# Tuning a minibinder against a DUF4082 domain-containing protein

The starting design was a 73-residue minibinder that laid one strand and one helix against a DUF4082 domain-containing protein from Cytophagales. All structures and binding outcomes here are predictions, with no experiment behind them.

Target sequence: MISATGCGLFEDDPDPAQPAITPALQLESELNLLATSVNTGLTIEYGYEFEPLVEGTIKSFIVNMPAGDTYRVTLWDSEKQEMLISLNIDASRDVTTNSQEINYRVYPNRNYTVSVYTEHWKRYNYQNNETFFPRIIGDIRMVRYAENTNAASSSIDLMLFPNEYSNSIMQGIVDIEFIPQN

Starting binder: EDEDPEDDRDKRYTIEALVRDGDREREVRGTIYLPKDLSPRTILRYIKEHLEEQLRILKRRGMEVIALTLRVR

In silico complex, binder last:
């Protein structure tokens, strides 16, 4: 019987994986935010604008929403207001974080927006209109909340860039999994 | 009978808005689920915040609210 005794610990994996950065989830944890799921009955595009402080890769889109649904998630070039990548994520019914690998390279000194198209919403236990943004989480500067309340169409050709901003709205339904370059 | 057995710890509140969208009338229905053990003041605050978010979006879309109905389960 052949055992795996030939595996050398001398195989130098040149780097441990860089810790992933999930800015919205990490911000919720840092602020000890608890959320309940609500449904507004009004589908809008919303998420957050961010700037990577170093070059890296968005490994995955993340949807942090317990209600089972299909969520359209989009990455935008914020300066050009152009869609970079968009896809649907099927979220499971039972309160799990759902992700979809995209492996999209992003660069410092550029602003991007990640957004989700949904009628689902998080209501947090946060009690005041406090300022959440701008805020640095690891190697990501979360710049501001962004939405488009006129985004009433599911058609990709009619998608509207989230250009309505706030520093005082937190929504962690959509997130990225960012891996900094070594 | 309302048929949402999702979570016995929570009570469902439904806010139904009849809105005018141009020449049409439409119903917009939102729901929130709140723990049963919240005080009435806390419940009312959460319902108010939910309504404000619906109204913010409706206003930006140029829709007029004609009527509001709050239903408990």
């Amino acid at each position: 019987m052949i055992s795996a005794t030939g595996c050398g610990l001398f195989e130098d994996d040149p780097d441990p994986a860089q810790p992933a950065i999930t800015p919205a989830l990490q911000l919720e944890s840092e602020l000890n935010l608890l959320a309940t799921s609500v449904n507004t009955g009004l589908t809008i595009e919303y998420g957050y604008e961010f700037e990577p402080l170093v070059e890296g890769t968005i490994k995955s889109f993340i949807v942090n929403m317990p209600a089972g649904d299909t969520y359209r998630v989009t990455l935008w070039d914020s300066e050009k207001q152009e869609m970079l990548i968009s896809l649907n994520i099927d979220a499971s019914r039972d309160v799990t974080t759902n992700s979809q690998e995209i492996n999209y390279r992003v660069y410092p000194n550029r602003n991007y927006t990640v957004s989700v198209y949904t009628e689902h919403w998080k209501r947090y236990n946060y009690q005041n209109n406090e300022t959440f943004f701008p805020r640095i989480i690891g190697d990501i500067r979360m710049v501001r909340y962004a939405e488009n309340t006129n985004a009433a169409s599911s058609s990709i050709d009619l998608m509207l860039f989230p250009n309505e901003y706030s520093n005082s709205i937190m929504q962690g339904i959509v997130d990225i999994e960012f891996i900094p370059q070594n | 009978e309302d048929e949402d057995p999702e979570d016995d710890r929570d009570k469902r509140y439904t806010i139904e808005a009849l809105v005018r969208d141009g020449d049409r009338e439409r119903e917009v229905r939102g729901t929130i689920y709140l723990p049963k053990d919240l005080s009435p003041r806390t419940i009312l605050r959460y319902i108010k915040e939910h309504l404000e978010e619906q109204l913010r979006i409706l206003k930006r879309r140029g829709m007029e609210v004609i009527a509001l109905t709050l239903r408990v389960r």

The binder's second strand ran alongside the target, with a backbone hydrogen bond from Thr31 to target Asn39. Its first helix set Ile57 and Leu58 against target Leu42, while Glu49, Arg56 and Arg60 formed salt bridges with target Arg123, Glu147 and Glu164, respectively. Each round applied swaps to the best design so far, called the template.

## Round 1: p.Gly30Met

Predicted binding strength for p.Gly30Met was lower than for the template. Gly30, on the binder's strand, had grazed target Asn39, Thr40 and Gly41, and the variant could not be placed reliably. There was probably little room for a side chain so close to the target.

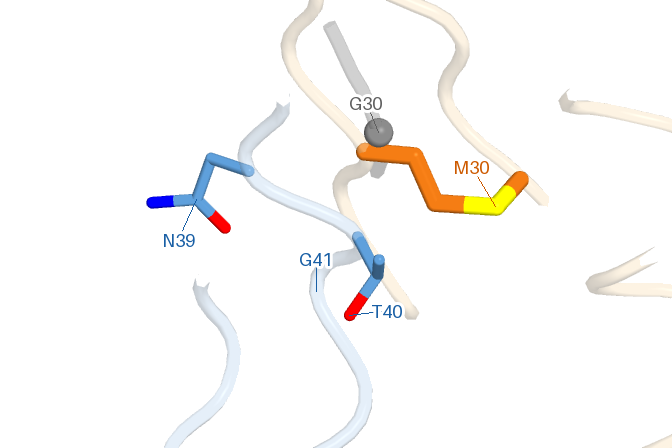
The p.Gly30Met swap, with the old residue in gray, the new in orange, and target Asn39, Thr40 and Gly41 in blue. Throughout, dashed lines are the polar contacts of just the one model drawn; the text counts only contacts that most of the models share.

## Round 2: p.Arg60Phe

With p.Arg60Phe in place, the target was predicted to be engaged far worse than by the template. No dependable pose emerged, but a neutral ring cannot reproduce the helix's salt bridge to target Glu164, which plausibly explains the drop.

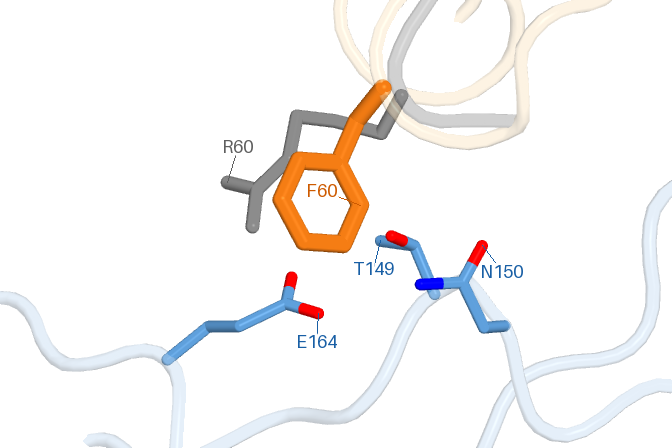
The p.Arg60Phe variant laid onto the template's pose, near target Thr149, Asn150 and Glu164.

## Round 3: p.Gln54Ala + p.Arg56Pro + p.Leu58Phe

Modelling said p.Gln54Ala + p.Arg56Pro + p.Leu58Phe greatly weakened the interface. Gln54 had hydrogen-bonded to the backbone of target Thr40, Arg56 had paired with target Glu147, and both Gln54 and Leu58 had leaned on target Leu42. The variant's placement was uncertain. Proline within a helix is an obvious suspect, but the three effects could not be separated.

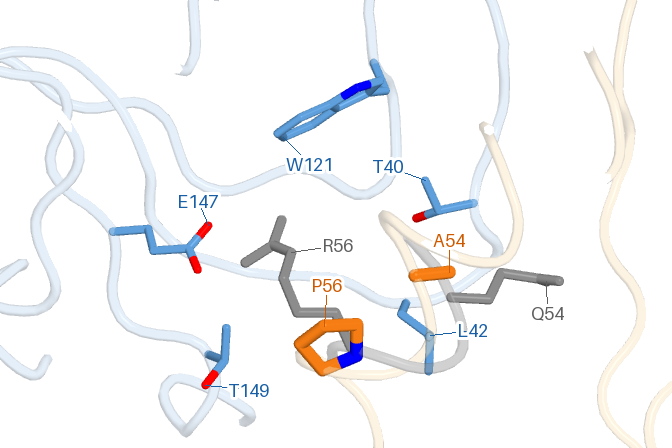
The p.Gln54Ala and p.Arg56Pro swaps laid onto the template's pose, near target Thr40, Leu42 and Glu147.

## Round 4: p.Thr31Asp + p.Tyr33Glu + p.Arg60Met

The p.Thr31Asp + p.Tyr33Glu + p.Arg60Met variant was expected to bind more weakly than the template. Thr31 had supplied the backbone bond to target Asn39, Tyr33 had brushed target Thr36 and Ser37, and Arg60 had paired with target Glu164. The new contacts were unresolved, and either the added strand charges or the missing arginine could have been responsible.

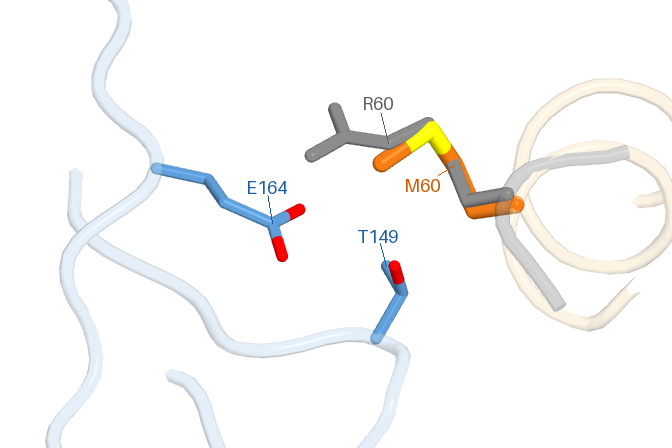
The p.Arg60Met swap beside target Thr149 and Glu164.

## Round 5: p.His50Gln

The effect of p.His50Gln was to lower predicted affinity. From the helix, His50 had made only glancing contact with target Val38, Asn39, Thr40 and Arg123, and the variant found no convincing pose. A flexible polar amide may have filled this space less well than a ring.

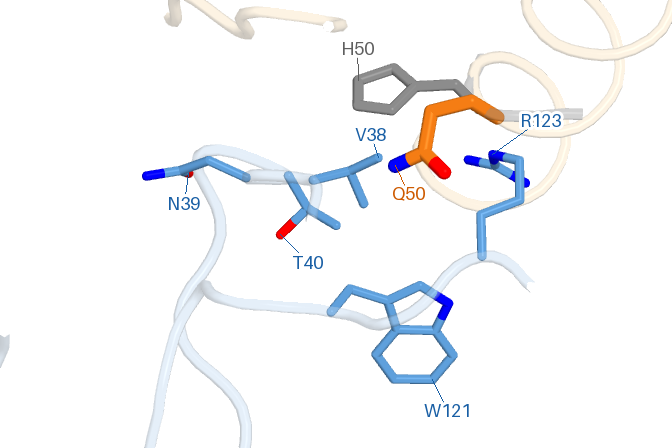
The p.His50Gln variant laid onto the template's pose, near target Val38, Thr40 and Arg123.

## Round 6: p.Glu53Ala

As a variant of the template, p.Glu53Ala was a weaker predicted binder. Glu53, on the helix, had only skimmed target Trp121, and the variant could not be positioned with confidence. So faint a contact does not explain the loss.

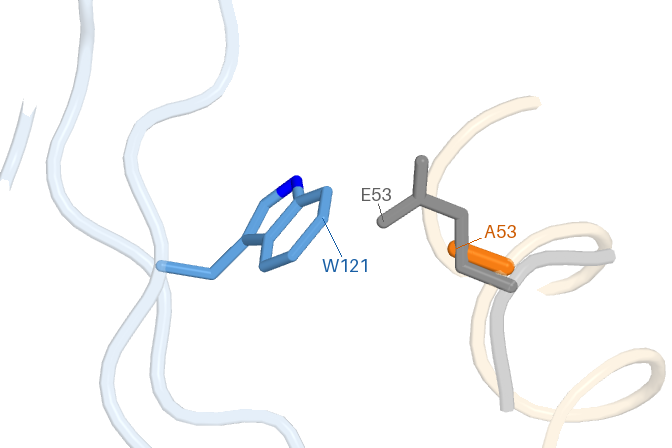
The p.Glu53Ala swap beside target Trp121.

## Round 7: p.Arg56Phe

Computed binding strength for p.Arg56Phe fell below the template's. The swap removed the helix's charged partner for target Glu147 and left the pose in doubt. As at binder position 60, an aromatic ring seemed a poor substitute for a salt bridge.

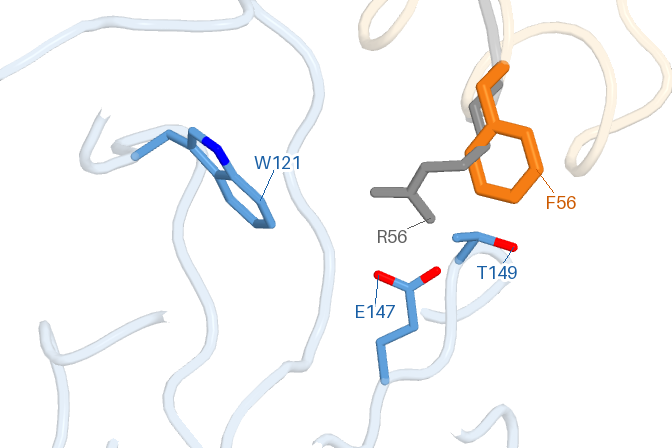
The p.Arg56Phe variant laid onto the template's pose, near target Trp121, Glu147 and Thr149.

## Round 8: p.Asp4Ile + p.Pro5Lys + p.Thr31Ser

With p.Asp4Ile + p.Pro5Lys + p.Thr31Ser in place, the target was predicted to be engaged better, and this became the template. In the binder's N-terminal loop, Asp4 and Pro5 had made no lasting contact. Ile4 now nestled against target Ser37, Val38, Asn39 and Pro66, while Lys5 just reached that proline. Ser31 kept the backbone bond to target Asn39.

Elsewhere, Ile32 picked up target Thr36, and Arg61 gained contact with target Leu42 as Gln54 lost it. The new hydrophobic packing is an attractive explanation, although no swap was tested alone.

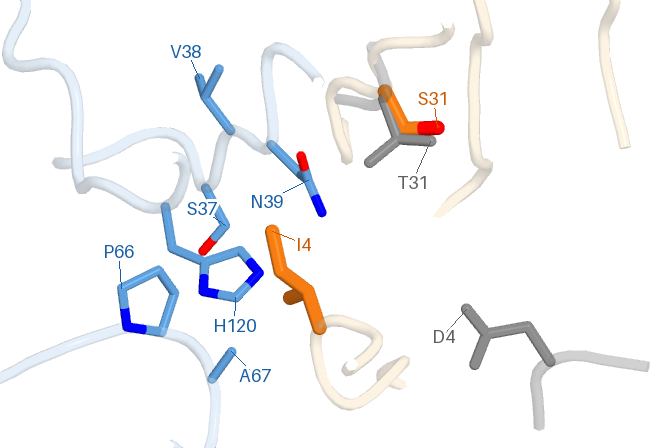
The p.Asp4Ile and p.Thr31Ser swaps, with the old binder laid onto the new pose, near target Ser37, Val38, Asn39 and Pro66.

## Round 9: p.Gly30Tyr

According to the model, p.Gly30Tyr severely weakened the interface. Glycine had lain lightly against target Asn39, Thr40 and Gly41, whereas tyrosine gave no trustworthy pose. Together with the methionine result, this suggested crowding beside the paired strands.

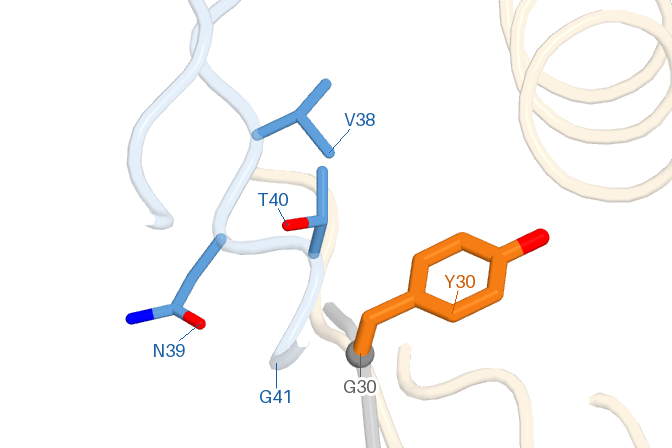
The p.Gly30Tyr swap beside target Val38, Asn39, Thr40 and Gly41.

## Round 10: p.Ile57Val

One would expect the p.Ile57Val variant to bind more weakly than the template. From the helix, Ile57 had sat among target Leu42, Ile44, Trp121 and Thr149. The variant's geometry was uncertain, but valine is one carbon smaller and probably underfilled this largely hydrophobic patch.

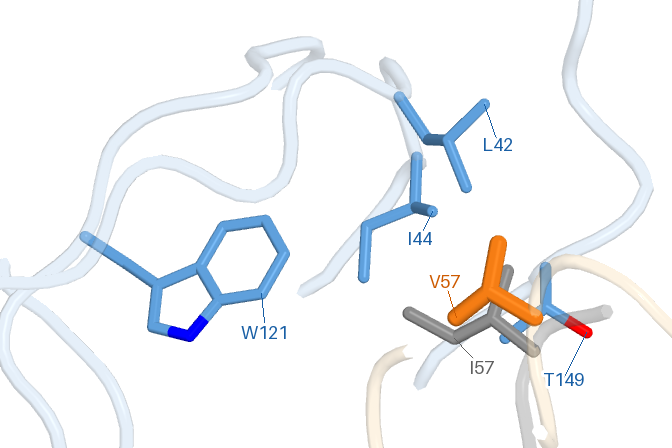
The p.Ile57Val swap among target Leu42, Ile44, Trp121 and Thr149.

## Round 11: p.Val28Trp + p.Gly30Gln + p.Arg60Asn

Together, p.Val28Trp + p.Gly30Gln + p.Arg60Asn sharply lowered predicted affinity. Val28 had rested on target Leu42, Gly30 had edged target Asn39 through Gly41, and Arg60 had held target Glu164. No clear pose remained. Strand crowding and a lost salt bridge would fit earlier rounds, though each swap's share is unknown.

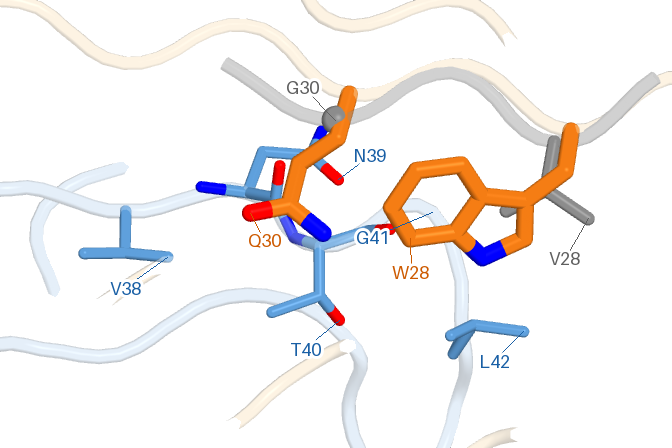
The p.Val28Trp and p.Gly30Gln swaps laid onto the template's pose, along target Val38 through Leu42.

## Round 12: p.Arg61Thr

Relative to the template, p.Arg61Thr was modelled as a weaker binder. Arg61 had reached from the helix across target Leu42 to hydrogen-bond with the backbone of target Thr43 and Thr149. The variant was not reliably placed, and threonine was presumably too short to span those sites.

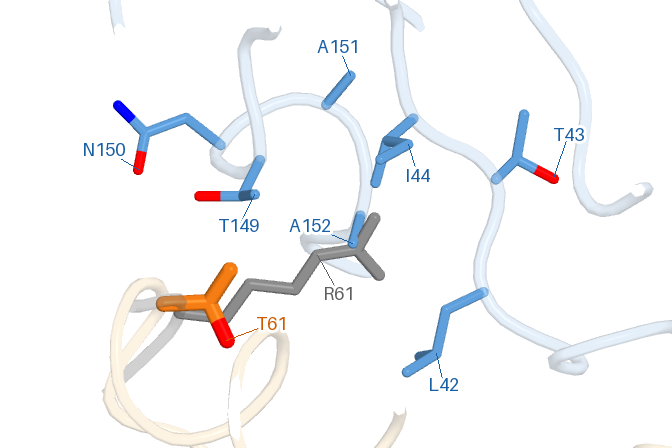
The p.Arg61Thr swap near target Leu42, Thr43 and Thr149.

## Round 13: p.His50Phe

Predicted binding strength for p.His50Phe was far higher than for the template, and the swap was carried forward. Where histidine had only grazed the surface, Phe50 settled against target Val38 and Thr40. Gln54 also gained packing with target Thr40, although Ile32 let go of target Thr36 and Glu53 lost its hydrogen bond and packing with target Trp121. Since glutamine had fared worse here, the site appeared to prefer a nonpolar ring against the valine and threonine methyl groups.

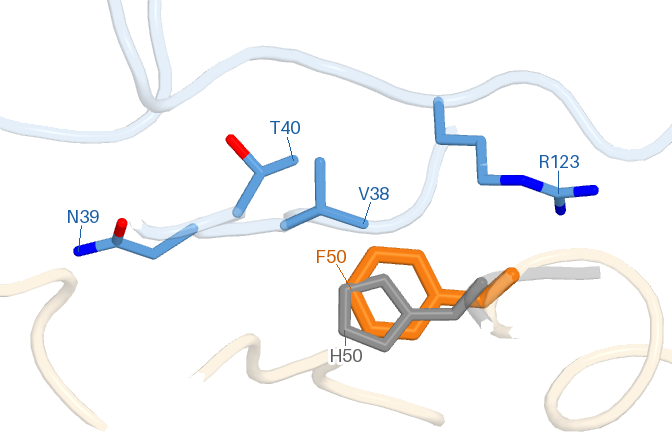
The p.His50Phe swap beside target Val38, Asn39, Thr40 and Arg123.

## Round 14: p.Glu3Pro

With p.Glu3Pro in place, modelled engagement of the target improved, giving a new template. Glu3 had scarcely reached target Ala67, whereas Pro3 rested against it, and neighbouring Asp2 gained a hydrogen bond and packing with target Asn39. Proline may have stiffened the binder's loop while offering the alanine a nonpolar surface.

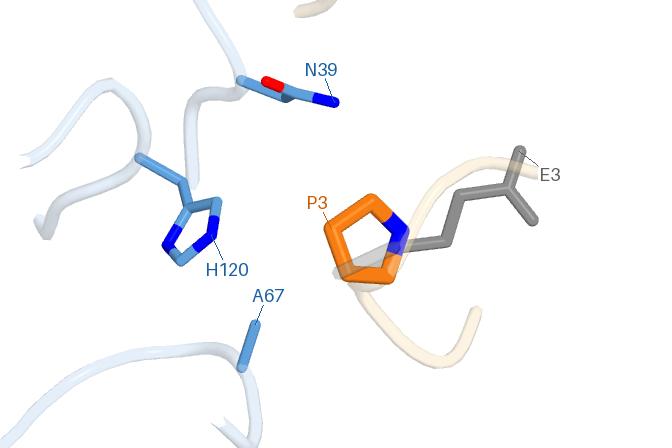
The p.Glu3Pro swap near target Asn39, Ala67 and His120.

## Round 15: p.Arg45Thr

Modelling said p.Arg45Thr left the interface about as strong as before, and the template was kept. Arg45, on the helix, had only brushed target Tyr126, and threonine made no persistent contact, so the position looked peripheral.

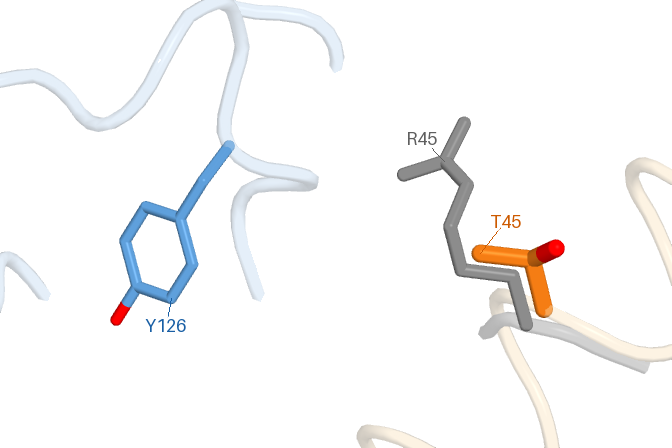
The p.Arg45Thr swap near target Tyr126.

## Round 16: p.Asp2Asn + p.Gly30Val + p.Glu53Arg

The p.Asp2Asn + p.Gly30Val + p.Glu53Arg variant was expected to bind far more weakly than the template. Asp2 had hydrogen-bonded to target Asn39, Gly30 had skimmed target Asn39 and Thr40, and Glu53 by now formed a salt bridge with target Arg123. The new arrangement was unresolved. Charge repulsion at binder position 53 and crowding at 30 were both plausible, but neither was isolated.

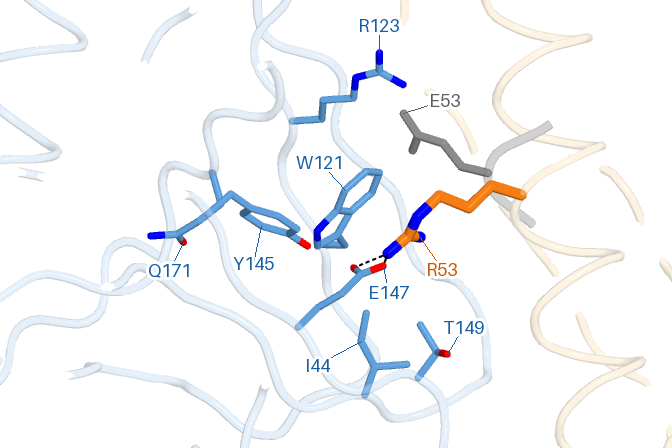
The p.Glu53Arg swap near target Trp121, Arg123 and Glu147.

## Round 17: p.Tyr46Lys

What p.Tyr46Lys did was lower predicted affinity. On the helix, Tyr46 had lain against target Asn125. Lysine hydrogen-bonded to that residue instead, and Glu49 lost its salt bridge with target Arg123. The new bond apparently did not repay the loss of ring packing and charge pairing.

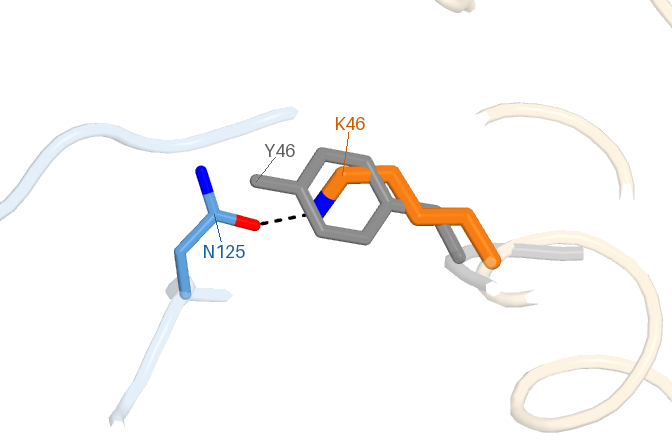
The p.Tyr46Lys swap beside target Asn125.

## The design with p.Glu3Pro + p.Asp4Ile + p.Pro5Lys + p.Thr31Ser + p.His50Phe

The best design was the template from round 14, which also carried the swaps of rounds 8 and 13. It was predicted to bind far better than the start, with a confidently modelled interface.

Final binder: EDPIKEDDRDKRYTIEALVRDGDREREVRGSIYLPKDLSPRTILRYIKEFLEEQLRILKRRGMEVIALTLRVR

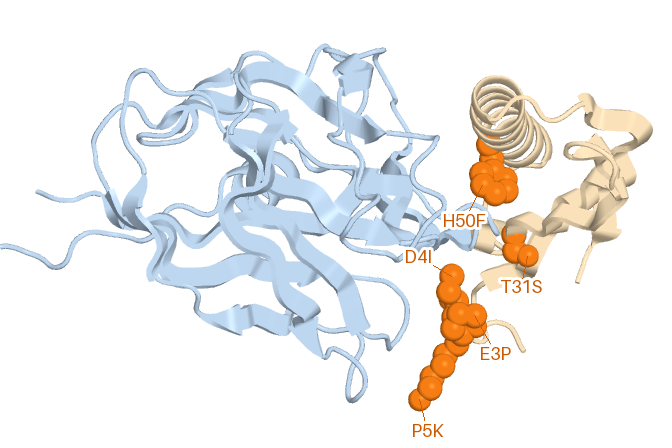
The whole final complex, with the target in pale blue, the binder in pale orange and the side chains changed from the start as orange spheres.

## What this target wants

The predictions favor a binder strand paired closely with the target's, through backbone bonds from Ser31 to target Asn39 and from Tyr33 to target Ser37. Nonpolar binder residues cover the surface around it: Ile4, Ile32 and Phe50 on target Val38, Pro3 on target Ala67, and Val28, Ile57 and Leu58 on target Leu42.

Along the helix, they favor complementary charges, with Glu49 and Glu53 facing target Arg123, and Arg56 and Arg60 facing target Glu147 and Glu164. They also favor the long reach of Arg61 to the target's backbone and the ring of Tyr46 against target Asn125.

In the binder, the predictions argue against shortening Ile57 or Arg61, putting a polar amide at position 50, or trading the salt-bridging arginines for neutral residues. They most consistently disfavor replacing Gly30, since every variant with a side chain there fared worse.